User: How does this starting antibody Fv sit on its target, the human ubiquitin-like protein NEDD8?

Target: MLIKVKTLTGKEIEIDIEPTDKVERIKERVEEKEGIPPQQQRLIYSGKQMNDEKTAADYKILGGSVLHLVLALRGG

Starting design: VH: EVQLVQSGAEVKKPGSSVKVSCKASGYTFDRHFVHWVRQAPGQGLEWIGEILPHFGLTKYNQKFKDRATLTVDKSTSTAYMELSSLRSEDTAVYYCARIEVSLLPPVLGVWGQGTLVTVSS VL: DIQMTQSPSSVSASVGDRVTITCKASQSISSYLAWYQQKPGKSPKLLIYKANNLASGVPSRFSDSGSGTDFTLTISSLQPEDFATYFCQQHYDSPPTFGGGTKVEIK

Here is the predicted structure of the unmutated complex.
Amino acid sequence: MLIKVKTLTGKEIEIDIEPTDKVERIKERVEEKEGIPPQQQRLIYSGKQMNDEKTAADYKILGGSVLHLVLALRGG
Amino acid sequence: EVQLVQSGAEVKKPGSSVKVSCKASGYTFDRHFVHWVRQAPGQGLEWIGEILPHFGLTKYNQKFKDRATLTVDKSTSTAYMELSSLRSEDTAVYYCARIEVSLLPPVLGVWGQGTLVTVSS
Amino acid sequence: DIQMTQSPSSVSASVGDRVTITCKASQSISSYLAWYQQKPGKSPKLLIYKANNLASGVPSRFSDSGSGTDFTLTISSLQPEDFATYFCQQHYDSPPTFGGGTKVEIK
């Protein structure tokens, strides 16, 4: 399913994911397109920061969903 | 130029609360976490937590989670740290900070001037 | 939490001396270590990040080494402006934690 990842500056990228994909894998696909290592990414959906160990299905992500990407301090 | 300007020094009694402000300028406030770090006199630094202004999303060091509250006012580009149930051990300089975005990996490179909070009876 | 043990707590040295400060993590932090300089009455200033990358404007006499758990900051030839306290910081796991600091005093 195709989803959008949006920065707070408004840049959008589209990625193709499966409901069983972990958030960690989603961050890897963002890295492939944007060059930002997963450890520096925070992904936010419906106002909640996503946990790397959970899946897209755990957050009820569907085709056309918009995730927000923020650059972050690892360990913060 | 990116700047973080903090409120002035405060003197507090044990058991009270303090709210420190951090006004941001020179960047889009909503895009970046604001971090809070404290330093007791003659001691090392402790990370209190972080807040992302756009969503009001917070994360706290477990040491402070029951007493610290991080908030923002997006209309004034100002972050706040409130610490309740103050003790003498909370006497410290409190800093707000942000990552230096030009570095990979990002690290805390932009700091406020610090706010001294003194807790004494 | 990852404990950062910094040593020595203070050092007195002369201009031109080589100064070495160590920082040990209680578990591996890979290379996610930063060093800060703090002068009296000032906020911390970033010196080194990602273990061995100098921040902008930092003189080349500052270097670090290490990975995993053991890290060192070296000032190869101490200058009068290097009088300060130095802190290491891990940012591998939450919460980020700091060493206790090393005060460098110029004789």

Advisor: Heavy-chain CDR-H1 and CDR-H2 cover the hydrophobic patch around target L8, I44 and V70, while heavy-chain E50 forms a salt bridge with target R42. Both chains hold the target's tail, L73 to G76. Numbering is sequential along each chain. All structures and binding outcomes here are computed, not measured.

User: What does I to P at heavy-chain position 99 do?

Advisor: It scores far below the starting design. Heavy-chain I99, in CDR-H3, rests against target L73, and with proline no reliable pose emerges. Proline restricts the backbone and lacks an amide hydrogen, so it may distort the loop.

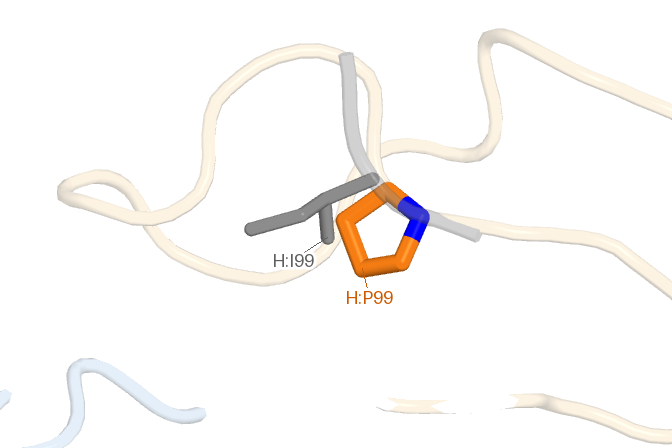
I to P at heavy-chain 99, with the old binder overlaid on the new pose, the old side chain gray and the new orange; target residues, otherwise blue, are too distant to appear. These views use one predicted model apiece and draw its polar contacts as dashes; only those that persist from model to model count as bonds in the text.

User: And R to N at heavy-chain position 31?

Advisor: This variant scores about level with the start, which stays. In CDR-H1, arginine touches target L8 and T9; asparagine keeps L8 and hydrogen-bonds to its backbone. Loss of the salt bridge to target R42 may offset that gain.

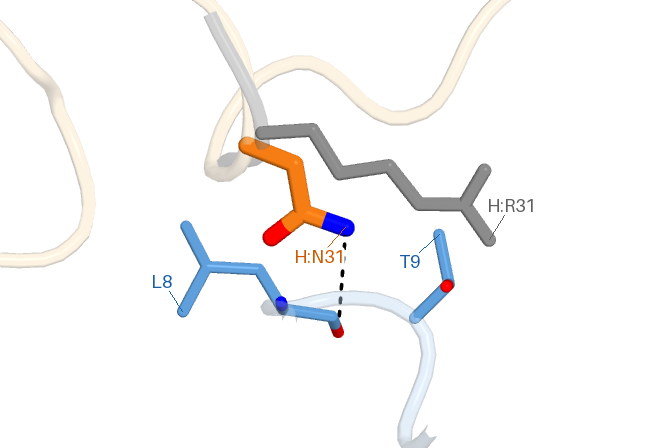
R to N at heavy-chain 31, with target L8 and T9.

User: What about S to I at heavy-chain position 102 with D to S at light-chain position 93?

Advisor: Predicted binding is essentially unchanged, so neither is kept. Heavy-chain 102 has no lasting target contact in either form, and light-chain 93 only grazes target G75.

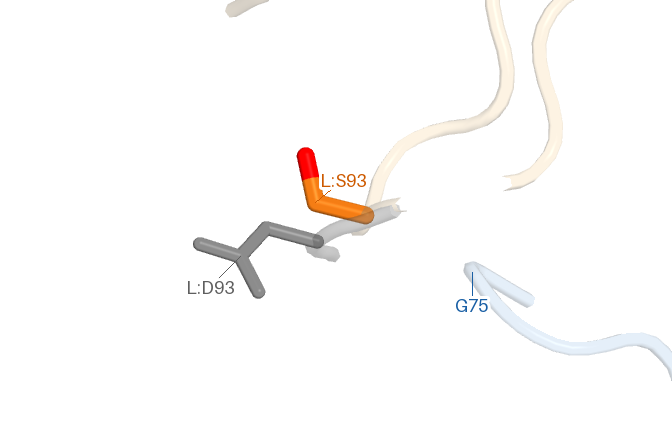
D to S at light-chain 93, with target G75.

User: Suppose the heavy chain takes L to V at position 52 and P to F at 106, and the light chain Y to D at 32 and D to Q at 93?

Advisor: That scores below the start. The pose shifts: heavy-chain 52 moves from target V70 to L8, and heavy-chain 106 from target Q40 to L73. Light-chain D32 forms a salt bridge with target R74, while light-chain Q93 skims the tail. Heavy-chain H35 and W47 lose the tail, which may outweigh the new charge pair.

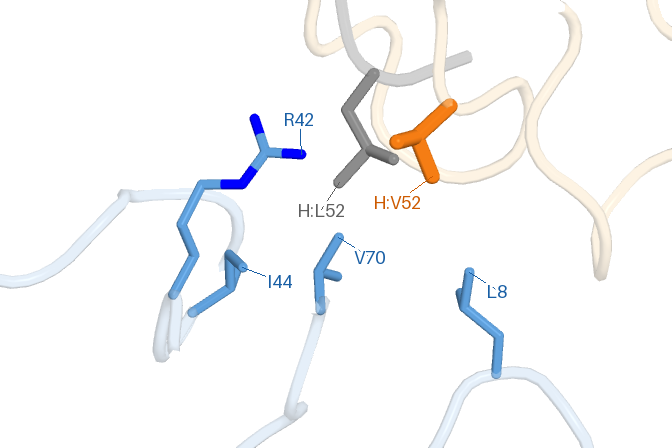
L to V at heavy-chain 52, with target L8, R42, I44 and V70.

User: How does H to I at light-chain position 91 fare?

Advisor: It is predicted to bind more weakly than the start. This CDR-L3 residue still meets target L73 and adds a backbone hydrogen bond to target G75. However, heavy-chain I99 loses target L73 and heavy-chain F55 loses target H68, suggesting that the branched side chain disturbs the wider fit.

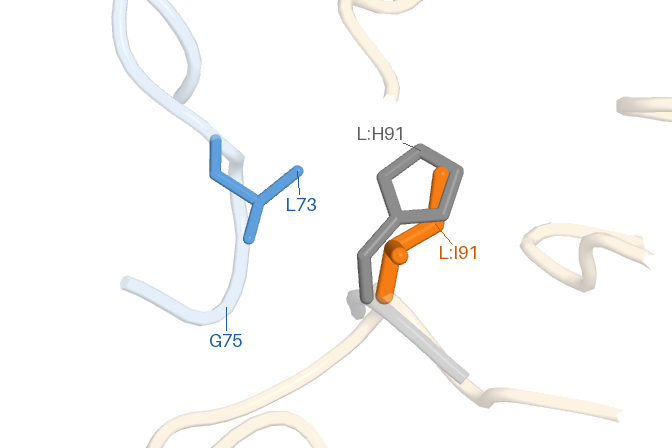
H to I at light-chain 91, with target L73 and G75 and the old binder overlaid on the new pose.

User: What about heavy-chain R to N at position 31, I to P at 99 and P to G at 106, plus light-chain H to D at 91?

Advisor: The combination scores below the start. Heavy-chain N31 again bonds to the backbone of target L8, but the pose shifts. Heavy-chain H35 and P99 are off target L73, and heavy-chain G106 and light-chain D91 only brush it. Poorer burial of that leucine is a plausible cost.

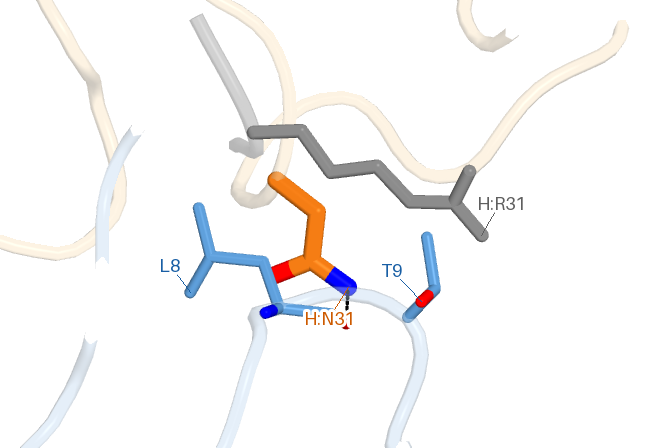
R to N at heavy-chain 31, beside target L8 and T9.

User: And heavy-chain R to Y at position 31, H to R at 54, I to P at 99 and L to P at 104?

Advisor: This variant falls far below the start in score. The original residues touch target L8, T9 and L73 and graze Q40; the new pose is too uncertain to interpret. Proline at heavy-chain 99 is a suspect, given its effect alone.

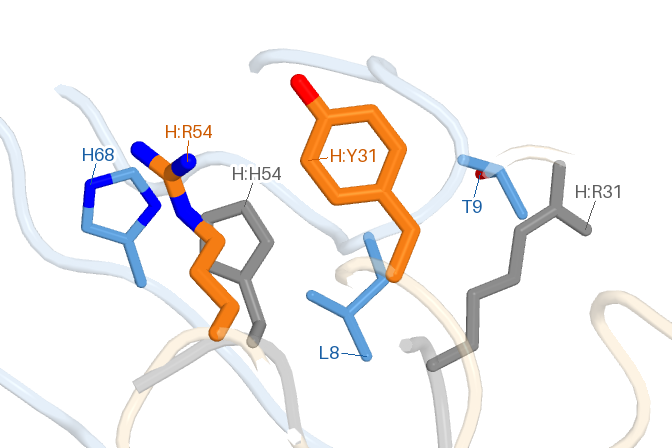
R to Y at heavy-chain 31 and H to R at 54, with target L8, T9 and H68.

User: What of heavy-chain H to K at position 54 and I to P at 99, with light-chain H to D at 91 and D to S at 93?

Advisor: Predicted binding is weaker than for the start. Heavy-chain K54 keeps target L8, light-chain S93 still grazes target G75, and light-chain D91 adds hydrogen bonds to the tail's backbone. Heavy-chain 99 again loses target L73, and the added bonds apparently cannot make up for lost packing.

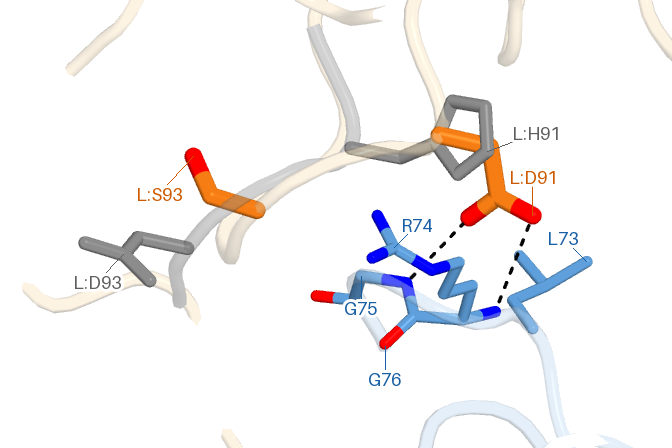
H to D at light-chain 91 and D to S at 93, with target L73 to G76.

User: What happens with heavy-chain V to S at position 101, S to I at 102, L to R at 104 and P to G at 106?

Advisor: It scores above the start and becomes the best design so far, carrying all these CDR-H3 substitutions forward. Heavy-chain I102 reaches target L8, which serine did not. Heavy-chain S101 and R104 make no stable contact, and G106 gives up proline's contact with target Q40.

The pose shifts, bringing heavy-chain L52, F55 and P105 against target L8, V70 and L71, respectively. Better hydrophobic coverage may explain the gain. Isoleucine at heavy-chain 102 finds no partner in the earlier variant, so its reach probably depends on the altered loop.

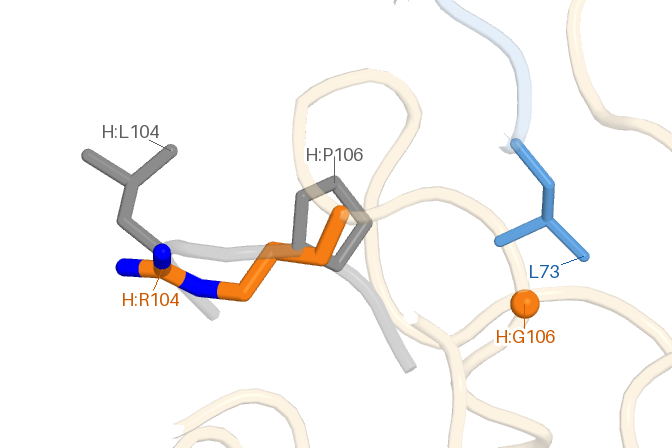
P to G at heavy-chain 106 and L to R at 104, with target L73 and the old binder overlaid on the new pose.

User: And N to S at light-chain position 52?

Advisor: It scores about the same as the best design so far and is not kept. Neither residue at this CDR-L2 position engages the target.

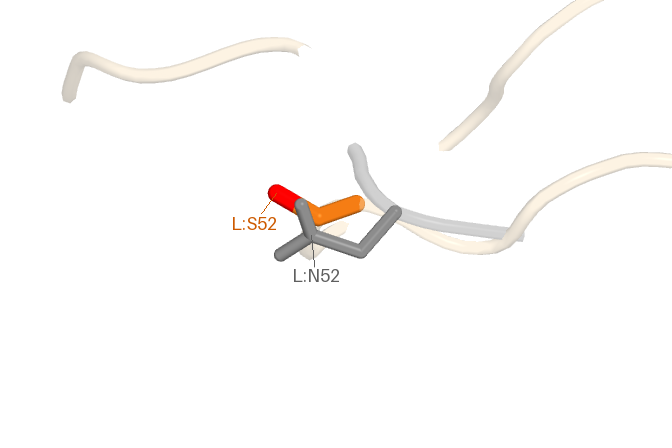
N to S at light-chain 52, with no target residue near enough to draw.

User: How about K to L at heavy-chain position 59?

Advisor: Predicted binding hardly moves, so lysine stays. Both side chains lie against target G76, suggesting that this CDR-H2 contact does not need a positive charge.

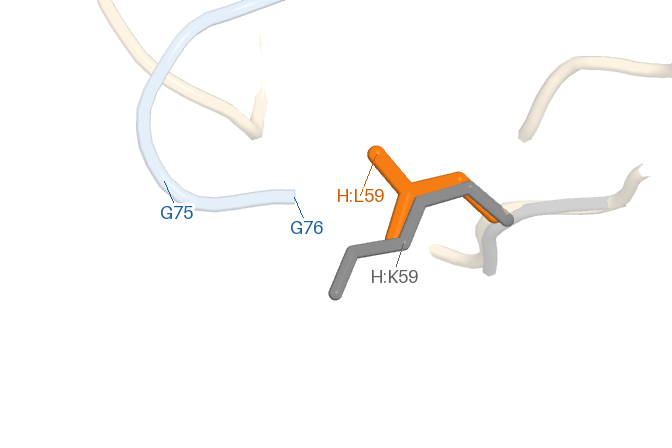
K to L at heavy-chain 59, with target G75 and G76.

User: What about L to Y at heavy-chain position 57 with S to T at light-chain position 94?

Advisor: The pair scores below the best design so far. Tyrosine keeps leucine's contact with target Q49 and hydrogen-bonds to target R42. Threonine adds a bond to the backbone of target R74 but loses serine's packing against target L73. New polar bonds may not repay the cost of displacing water, though neither substitution is isolated.

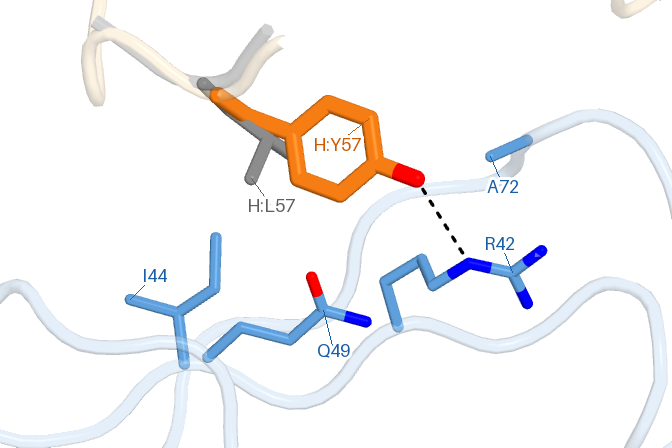
L to Y at heavy-chain 57, with target R42, I44, Q49 and A72.

User: And R to N at heavy-chain position 31 with D to S at light-chain position 93?

Advisor: This variant is predicted to bind more tightly, and both substitutions join the best design so far. Glancing contacts become closer packing: heavy-chain N31 against target L8, and light-chain S93 against target R74. Neither appears in an improved variant of the starting design, so the shifted pose may suit these smaller side chains.

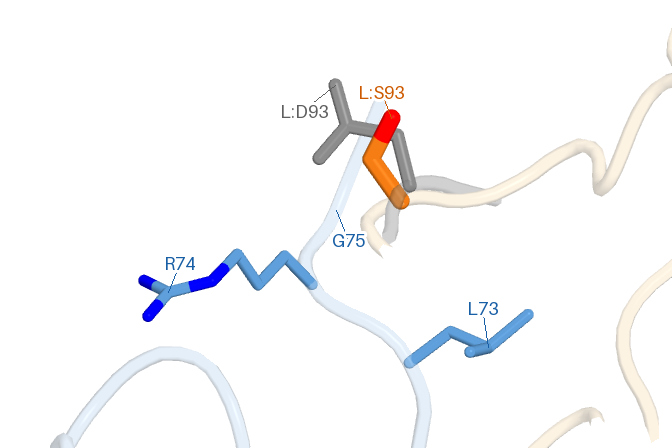
D to S at light-chain 93, with target L73, R74 and G75.

User: What does P to L at light-chain position 96 do?

Advisor: It scores on a par with the best design so far, and proline stays. Either nonpolar side chain sits against target L73, so extra bulk seems to add little.

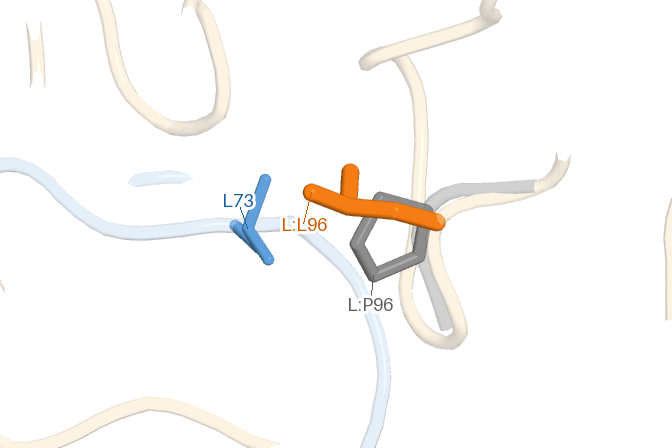
P to L at light-chain 96, with target L73.

User: And I to F at heavy-chain position 102?

Advisor: The variant is predicted to bind more weakly than the best design so far. Isoleucine meets target L8, whereas phenylalanine settles on target T9. Heavy-chain H54 and F55 also lose target L8 and V70, respectively, so the ring may be too bulky here.

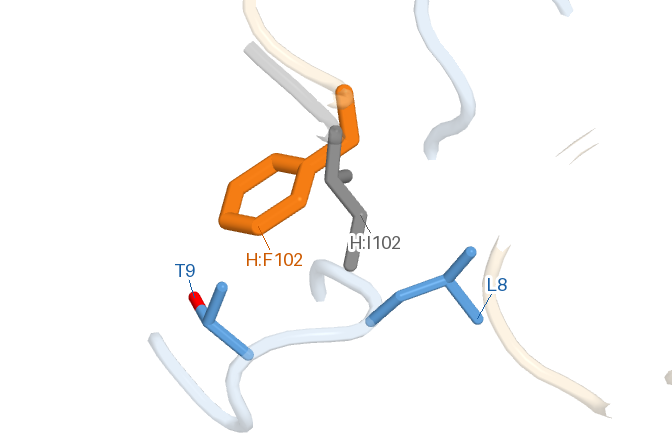
I to F at heavy-chain 102, with target L8 and T9.

User: How does H to Y at heavy-chain position 32 fare?

Advisor: It scores slightly above the best design so far and is kept. Neither residue holds a target contact. Heavy-chain L57 gains target V70, but the contacts offer no direct explanation.

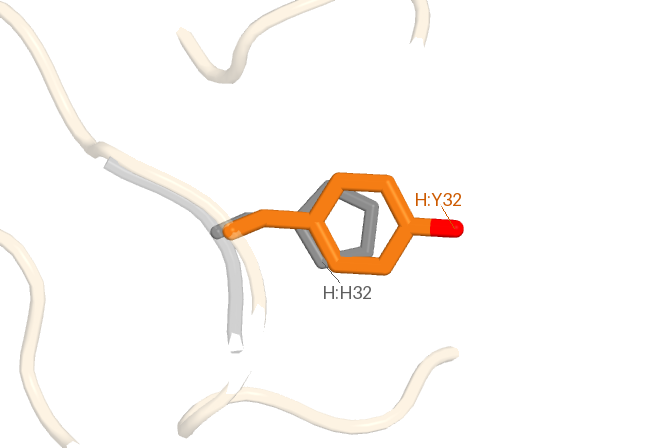
H to Y at heavy-chain 32, with no target residue near enough to draw.

User: What about heavy-chain N to F at position 31, F to L at 33, L to Y at 52 and G to K at 106?

Advisor: That scores far below the best design so far. The replaced residues cover target L8, V70 and A72 and brush L73, and the variant cannot be placed with confidence. Resizing them together may spoil the fit, but no single substitution can be blamed.

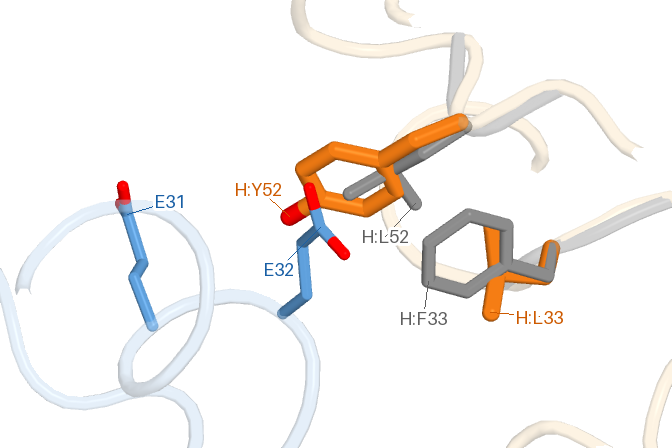
L to Y at heavy-chain 52 and F to L at 33, with target E31 and E32 and the old binder overlaid on the new pose.

User: Which design is best overall, and what does this target want?

Advisor: The best is the variant that adds heavy-chain Y32, and it scores far above the start. It also carries heavy-chain N31, S101, I102, R104 and G106, and light-chain S93.

Final design: VH: EVQLVQSGAEVKKPGSSVKVSCKASGYTFDNYFVHWVRQAPGQGLEWIGEILPHFGLTKYNQKFKDRATLTVDKSTSTAYMELSSLRSEDTAVYYCARIESILRPGVLGVWGQGTLVTVSS VL: DIQMTQSPSSVSASVGDRVTITCKASQSISSYLAWYQQKPGKSPKLLIYKANNLASGVPSRFSDSGSGTDFTLTISSLQPEDFATYFCQQHYSSPPTFGGGTKVEIK

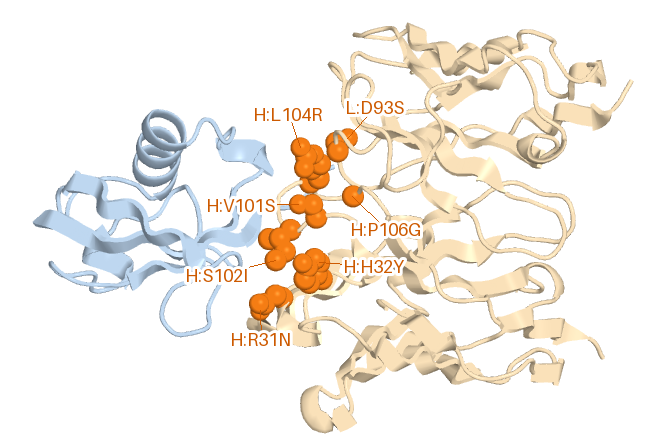
The final complex, with the target pale blue, the binder pale orange and side chains that differ from the start as orange spheres.

The predictions favor close, mostly nonpolar coverage of target L8, I44 and V70. Heavy-chain F33, H54 and F55 supply rings, and L52, L57 and I102 supply aliphatic side chains, with compact, polar N31 alongside. At the tail, they favor heavy-chain P105 and a nonpolar light-chain 96 against target L73, light-chain Y92 and S93 against target R74, and a small light-chain S94 whose backbone bonds to target R74 and G76.

They disfavor proline at heavy-chain 99, phenylalanine at heavy-chain 102 and isoleucine at light-chain 91, and they do not reward extra hydrogen bonds or salt bridges that come with lost packing around target L73.